# Editing a nanobody against an Acholeplasmataceae RNase P protein

The target is the ribonuclease P protein component from an Acholeplasmataceae bacterium: MNRKYCLKKSKEIEKLIKARRSVGDHYYTVYYEFKEDALPQVAVSVSKKIKTAVAKNYEKRVIREILRPVLSLLAGTKVLVVAKQAAREIRFAEKKERLLKLIKRINKEKK

The starting binder is a 122-residue nanobody, numbered sequentially along its chain: QVQLAESGGGLVQAGGSLRLSCAASGRTFSLTAMGWFRQAPGKERDFVAGIIVGNDATYYADSVKGRFTITRDNYKNTLYLQMDSLKPEDTAVYYCKGIDSWNFESDFGAVWGQGTLVTVSS

Computed backbone of the complex, before any changes:
């Protein structure tokens, strides 16, 4: 990845976090911002406490697979989903339940 | 990376039609959404229409509903915008946007084409 491009994306993530709009539980935090265009925009990340590349990639893949069939729920929304260390301790079905509950809370705030 | 190239812009009289194309190339299988935006002189870039790749759900700005139709050919990785009943206020540079929101770089995945000019004369 081009270094200049990576710095640009880091600023976008920082801006989203600074907006202080988030929902979360013990396992996930979802930062979000509503926008005028309808395209869903999702970035995925993991806690710094998750150390290995294998663990990081697994947790990111899980988030992608959970959100893929329900992207319409994120229409008009930009989100950053962060998996916490505790997410590693629960099975896929519970990860799905927890994350979808958070996404539904975001939808309740849509106009 | 994903690259987008628009074509199909031009000069057309009010009431006429144009079809825009946006060819996607490169790592296209990771696209999750695509859409069209437009920028009139002196204005910000506005949303026109969008489509979610997985289920083909479509979205339109109120100003174009009933006149524009967004479609996608998954086989050719090409996005289309059929523009009917064109009005002078539709004059703008039209941009294709693609979203690759969950690649491992966590970059929100937005990519833009270079734009194609549509001019609608009265």
């Amino acid at each position: 990845m081009n270094r200049k491009y990576c710095l640009k994306k880091s600023k976008e993530i920082e801006k989203l976090i600074k907006a202080r709009r988030s929902v979360g539980d013990h396992y996930y935090t979802v930062y979000y911002e509503f926008k005028e265009d309808a395209l869903p925009q999702v970035a995925v990340s993991v806690s710094k406490k998750i150390k290995t590349a294998v663990a990081k990639n697994y947790e990111k893949r899980v988030i992608r697979e959970i959100l893929r069939p329900v992207l319409s729920l994120l229409a008009g929304t930009k989100v950053l989903v962060v998996a916490k260390q505790a997410a590693r301790e629960i099975r896929f079905a519970e990860k799905k339940e927890r994350l979808l509950k958070l996404i539904k809370r975001i939808n309740k705030e849509k106009k | 990376q994903v690259q987008l190239a628009e074509s199909g812009g031009g000069l057309v009289q009010a009431g006429g039609s144009l079809r825009l194309s946006c060819a996607a190339s490169g790592r296209t299988f990771s696209l999750t959404a695509m859409g069209w935006f437009r920028q009139a002189p002196g204005k910000e870039r506005d949303f026109v229409a969008g489509i979610i790749v997985g289920n083909d759900a479509t979205y339109y700005a109120d100003s174009v509903k009933g006149r524009f139709t967004i479609t996608r050919d998954n086989y050719k990785n090409t996005l289309y915008l059929q523009m009917d009943s064109l009005k002078p206020e539709d004059t703008a540079v039209y941009y294709c946007k693609g979203i690759d929101s969950w690649n491992f770089e966590s970059d929100f995945g937005a990519v833009w084409g270079q734009g194609t000019l549509v001019t609608v004369s009265s």

The target's site centers on a loop and strand running from Asp37 to Ala43. One helix beside it carries Lys60, Arg64, Glu65, Arg68 and Leu71, while another supplies Glu12, Ile13 and Leu16. All structures and binding changes here are computed, reflecting how a prediction model judges each mutant's interface, and none is measured.

## Y59T

Introducing Y59T lowers predicted affinity, so Tyr59 stays. This CDR2 ring lies against the target's Ala38 and Ala75, whereas threonine reaches only Ala38. The binder's Lys97 also ends up near the target's Lys35, a like-charge pairing that may add to the cost.

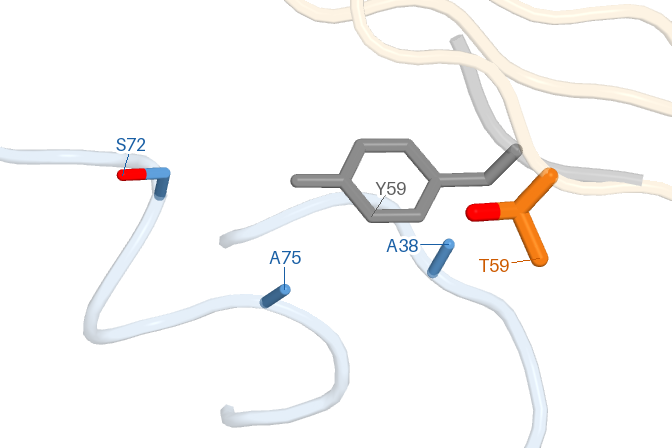
Y59T, with the old side chain gray, the new one orange, and target residues Ala38, Ser72 and Ala75 blue. These views use one predicted model apiece and draw its polar contacts as dashes; some don't hold up in repeat predictions, and the text doesn't count them.

## S101P and F104E

If the binder takes on S101P and F104E in CDR3, its predicted engagement improves, and both carry forward. Ser101 has no steady contact, but Pro101 makes a backbone hydrogen bond to the target's Arg64. Position 104 goes from grazing the target's Lys60 to grazing Lys9. Proline may steady the loop, and glutamate may suit the basic surroundings, but their contributions can't be separated.

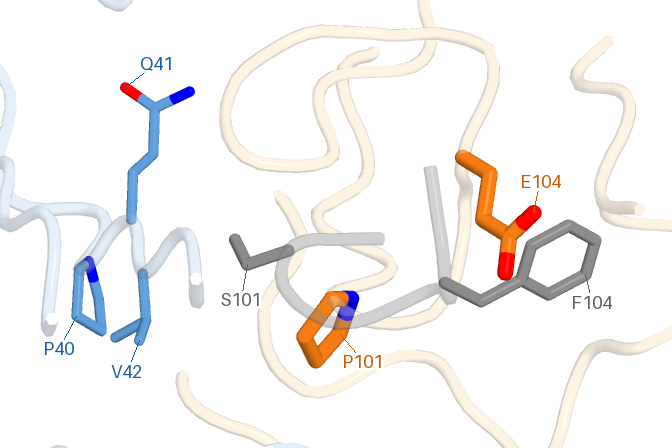
S101P and F104E, with target residues Pro40, Gln41 and Val42.

## F108R

Against the best design so far, F108R likely loses on binding by a wide margin. Phe108 in CDR3 nestles among the target's Ile13, Leu16 and Ala43, also touching Glu12, Gln41 and Lys78. With arginine, the model finds no reliable placement for the binder, plausibly because a charge fits this partly hydrophobic pocket poorly.

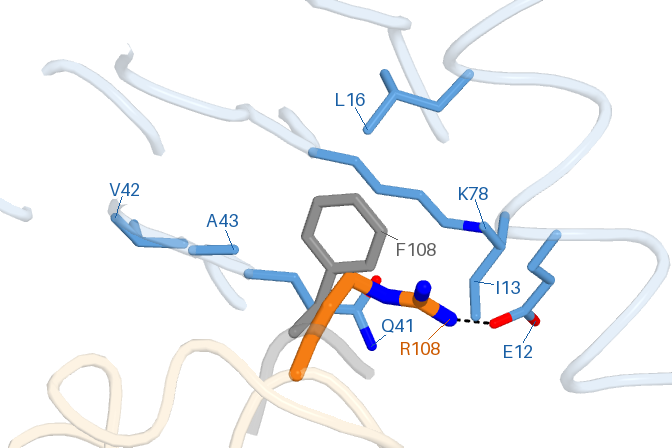
F108R, with target residues including Ile13, Leu16 and Ala43.

## W102Q and F108V

W102Q with F108V is worth a look, because the pair sharply impairs predicted binding. Gln102 still touches the target's Arg64, as tryptophan does. Val108 gains a backbone hydrogen bond to the target's Gln41 but loses Ile13 and Leu16, and the binder's Pro101 loses its bond to Arg64. An underfilled pocket is a reasonable suspect, though either edit could be responsible.

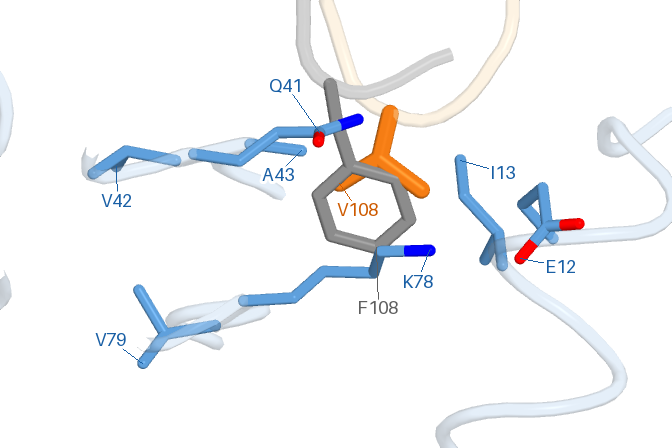
F108V, with target residues including Ile13, Gln41 and Ala43.

## A33Y

The expected effect of A33Y on affinity is strongly detrimental. Ala33 in CDR1 only brushes the target's Leu39 and Pro40, and the tyrosine mutant yields no trustworthy complex. There is probably too little room for a ring.

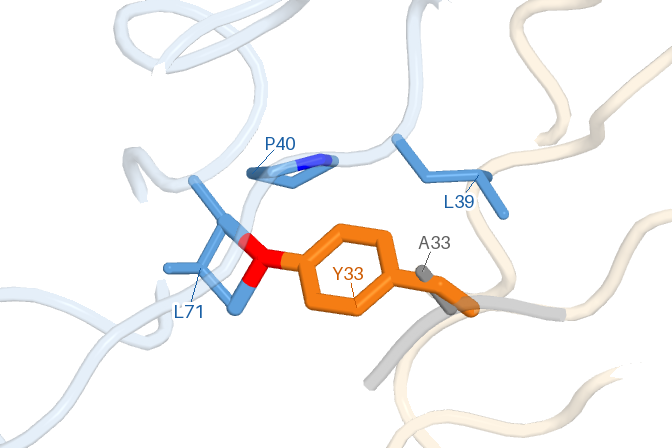
A33Y, with target residues Leu39, Pro40 and Leu71.

## G50N

Introducing G50N in CDR2 greatly reduces predicted affinity. Asparagine makes fuller contact with the target's Leu39 than glycine does, but the binder loses Asn55's hydrogen bond to Ser72 and Ile99's contact with Gln41. The added bulk may nudge the partners out of alignment.

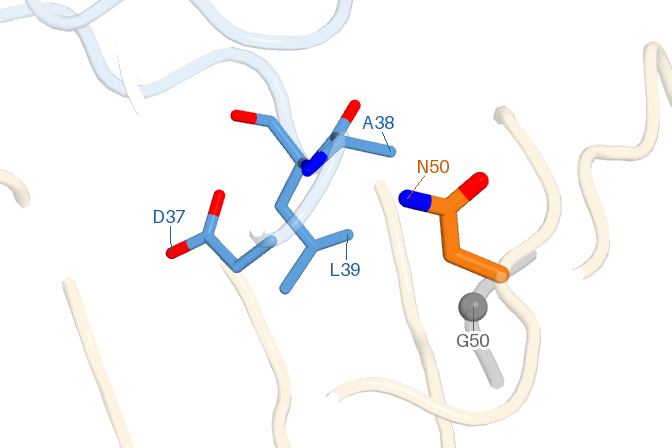
G50N, with target residues Asp37, Ala38 and Leu39.

## W102Y

With W102Y, engagement is predicted to improve, and the edit joins the best design so far. Both rings rest against the target's Arg64, so the contacts don't explain the gain. Tyrosine may simply fit this charged helix face better.

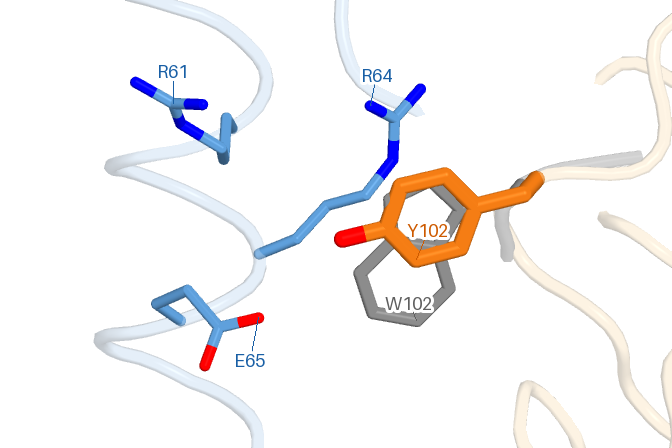
W102Y, with target residues Arg61, Arg64 and Glu65.

## T32F

Against the best design so far, T32F likely wins on binding, and it is kept. Thr32 in CDR1 touches only the target's Leu71, while phenylalanine also reaches Arg64 and Arg68. Aromatic rings pair well with both leucine and arginine, which could explain the gain. Nearby contacts shift too, with the binder's Pro101 settling against Val42 and Arg64.

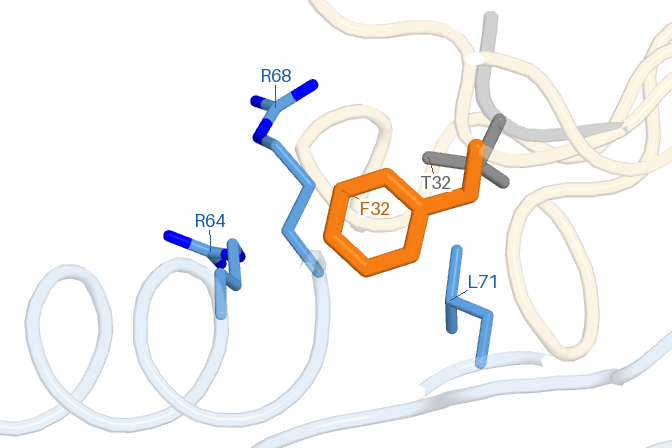
T32F, with target residues Arg64, Arg68 and Leu71.

## F29Q

F29Q severely impairs modelled binding, leaving no dependable docking arrangement. Phe29 in CDR1 hydrogen-bonds to the target's Arg68 through its backbone, which glutamine could also do. The ring may therefore matter for holding the loop in shape.

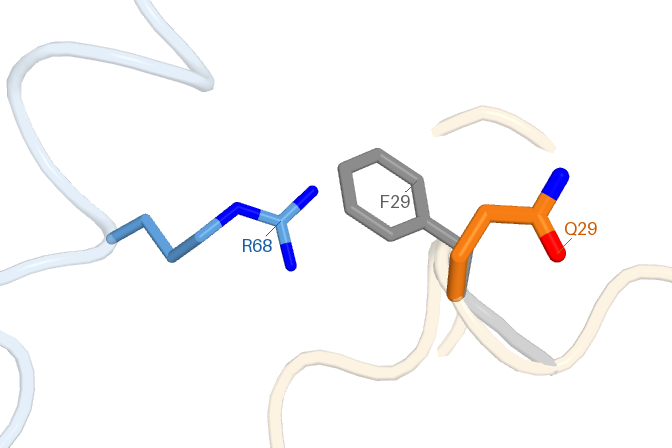
F29Q laid onto the earlier design's pose, with the target's Arg68.

## F32G

The expected effect of F32G is a large drop in affinity. Glycine gives up the ring's contacts with the target's Arg64 and Arg68 and hardly reaches Leu71. The binder's Asn55 also loses its bond to Ser72. This supports the idea that covering this helix face matters.

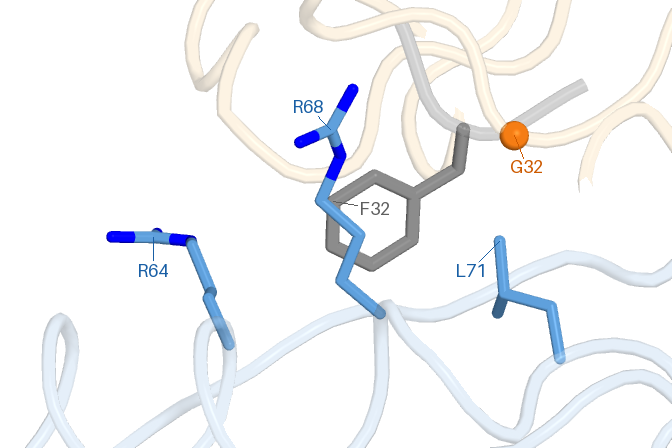
F32G, with target residues Arg64, Arg68 and Leu71.

## F32I and F108T

Introducing F32I and F108T together cuts predicted affinity steeply, and the model can't place the binder with confidence. One ring is removed from the target's Arg64, Arg68 and Leu71, the other from the pocket by Ile13 and Leu16, where it now also reaches Val79 and Leu80. Either loss might be enough.

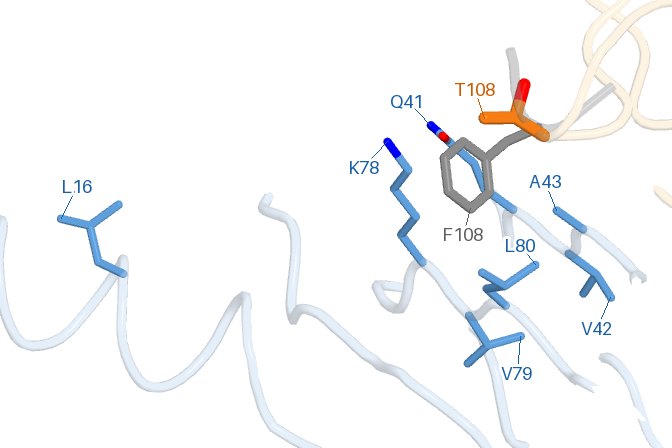
F108T, with target residues including Leu16, Ala43 and Leu80.

## G35S and Y102F

If the binder takes on G35S and Y102F, engagement will likely be badly impaired, and no convincing complex emerges. Gly35 in CDR1 skims the target's Leu39, so serine may crowd it. Tyr102 by now hydrogen-bonds to the target's Glu65, which phenylalanine's side chain can't do. Neither edit is tested alone.

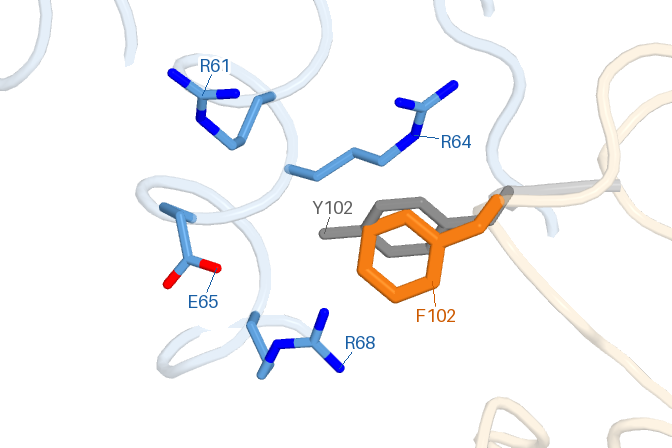
Y102F, with target residues Arg61, Arg64, Glu65 and Arg68.

## I99P

Against the best design so far, I99P likely loses heavily, with the binder's position left uncertain. Ile99 sits against the target's Leu39 and Gln41. Proline shortens that hydrophobic reach and removes a backbone NH, so it may distort the base of CDR3 as well.

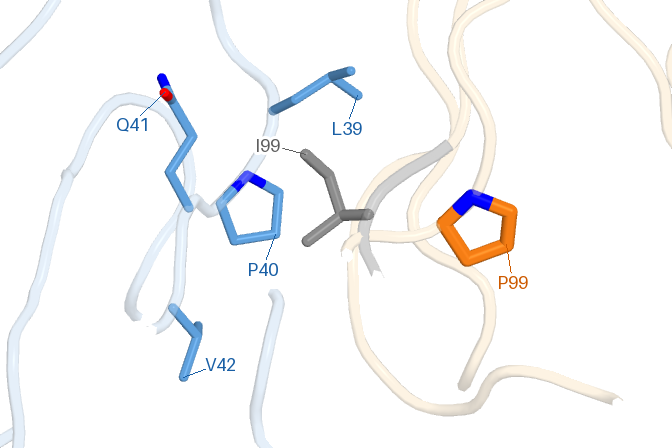
I99P laid onto the earlier design's pose, with target residues Leu39 through Val42.

## P101Y

P101Y is instructive, because it weakens predicted binding. Tyrosine keeps proline's contacts with the target's Val42 and Arg64, adds Arg68 and Leu71, and hydrogen-bonds to the helix backbone. However, the binder's Phe29 loses Arg68, Phe32 loses Arg64, and Ile52 loses Leu71. The new ring seems to compete for surface its neighbors already use.

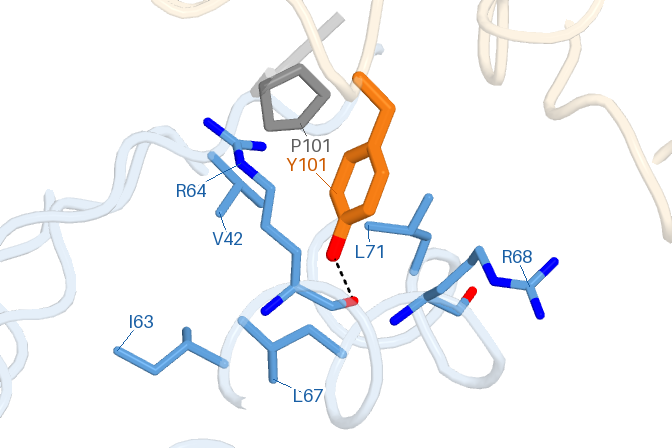
P101Y, with target residues including Val42, Arg64, Arg68 and Leu71.

## D107P

Essentially no effect on affinity is expected from D107P, and Asp107 stays. Both residues touch the target's Glu12, suggesting that this CDR3 position doesn't depend on its charge.

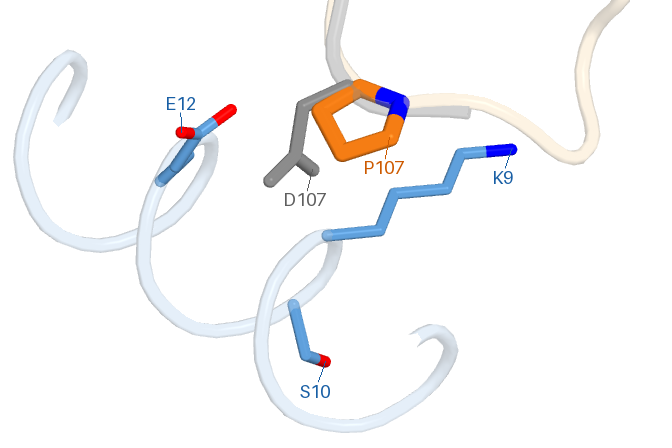
D107P, with target residues Lys9, Ser10 and Glu12.

## G50L

Introducing G50L causes a large fall in predicted affinity, with no well-defined binding mode. Leucine might seem a natural partner for the target's Leu39, which glycine just skims. Since polar asparagine also fares badly here, size is the likelier problem.

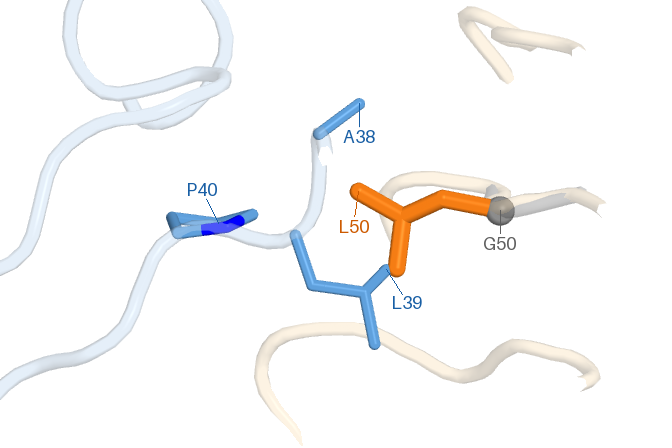
G50L laid onto the earlier design's pose, with target residues Ala38, Leu39 and Pro40.

## D107Y

With D107Y, engagement will likely be much weaker. Tyrosine extends aspartate's contact with the target's Glu12 to Lys8 and Lys9, and adds a hydrogen bond to Glu12. Meanwhile, the binder's Asn55 loses Ser72, Ile99 loses Gln41, and Pro101 loses Val42. Given that compact proline is tolerated, a bulky ring at this edge may pry the center loose.

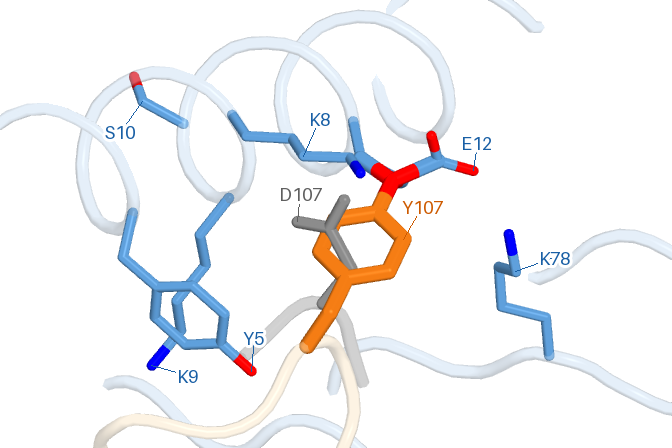
D107Y, with target residues including Lys8, Lys9 and Glu12.

## What this target wants

The overall best design carries T32F, S101P, W102Y and F104E, and is predicted to bind far better than the start, with a confidently modelled interface: QVQLAESGGGLVQAGGSLRLSCAASGRTFSLFAMGWFRQAPGKERDFVAGIIVGNDATYYADSVKGRFTITRDNYKNTLYLQMDSLKPEDTAVYYCKGIDPYNEESDFGAVWGQGTLVTVSS

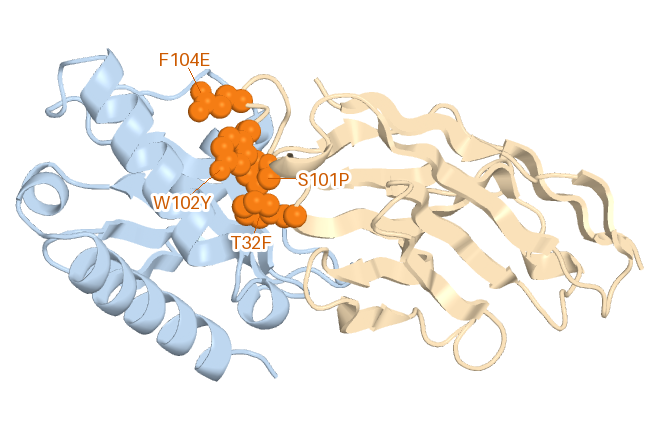
The final complex, with the target pale blue, the binder pale orange, and the changed side chains as orange spheres.

The predictions favor aromatic rings at several binder positions. Phe108 fills the pocket by the target's Ile13 and Leu16, Phe32 covers Arg64, Arg68 and Leu71, and Tyr59 spans Ala38 and Ala75. Phe29 is also worth keeping, probably for loop shape.

Along the target's charged helix, they favor compact Pro101 and a tyrosine at 102 that touches Arg64 and bonds to Glu65. The binder's Glu104 forms salt bridges with Lys60 and Arg64 in the final model, though its separate contribution is untested.

Around the target's Leu39 and Pro40, they favor a hydrophobic Ile99 and very small residues at binder positions 33 and 50, and possibly 35. The framework's Phe37 and Phe47 also meet this loop but are never varied.

The edits to avoid, by these predictions, are bulk at 33, 50, 101 or 107, a positive charge at 108, proline at 99, and loss of the key rings. Extra contacts can come with weaker predicted binding, so check what each new side chain costs its neighbors.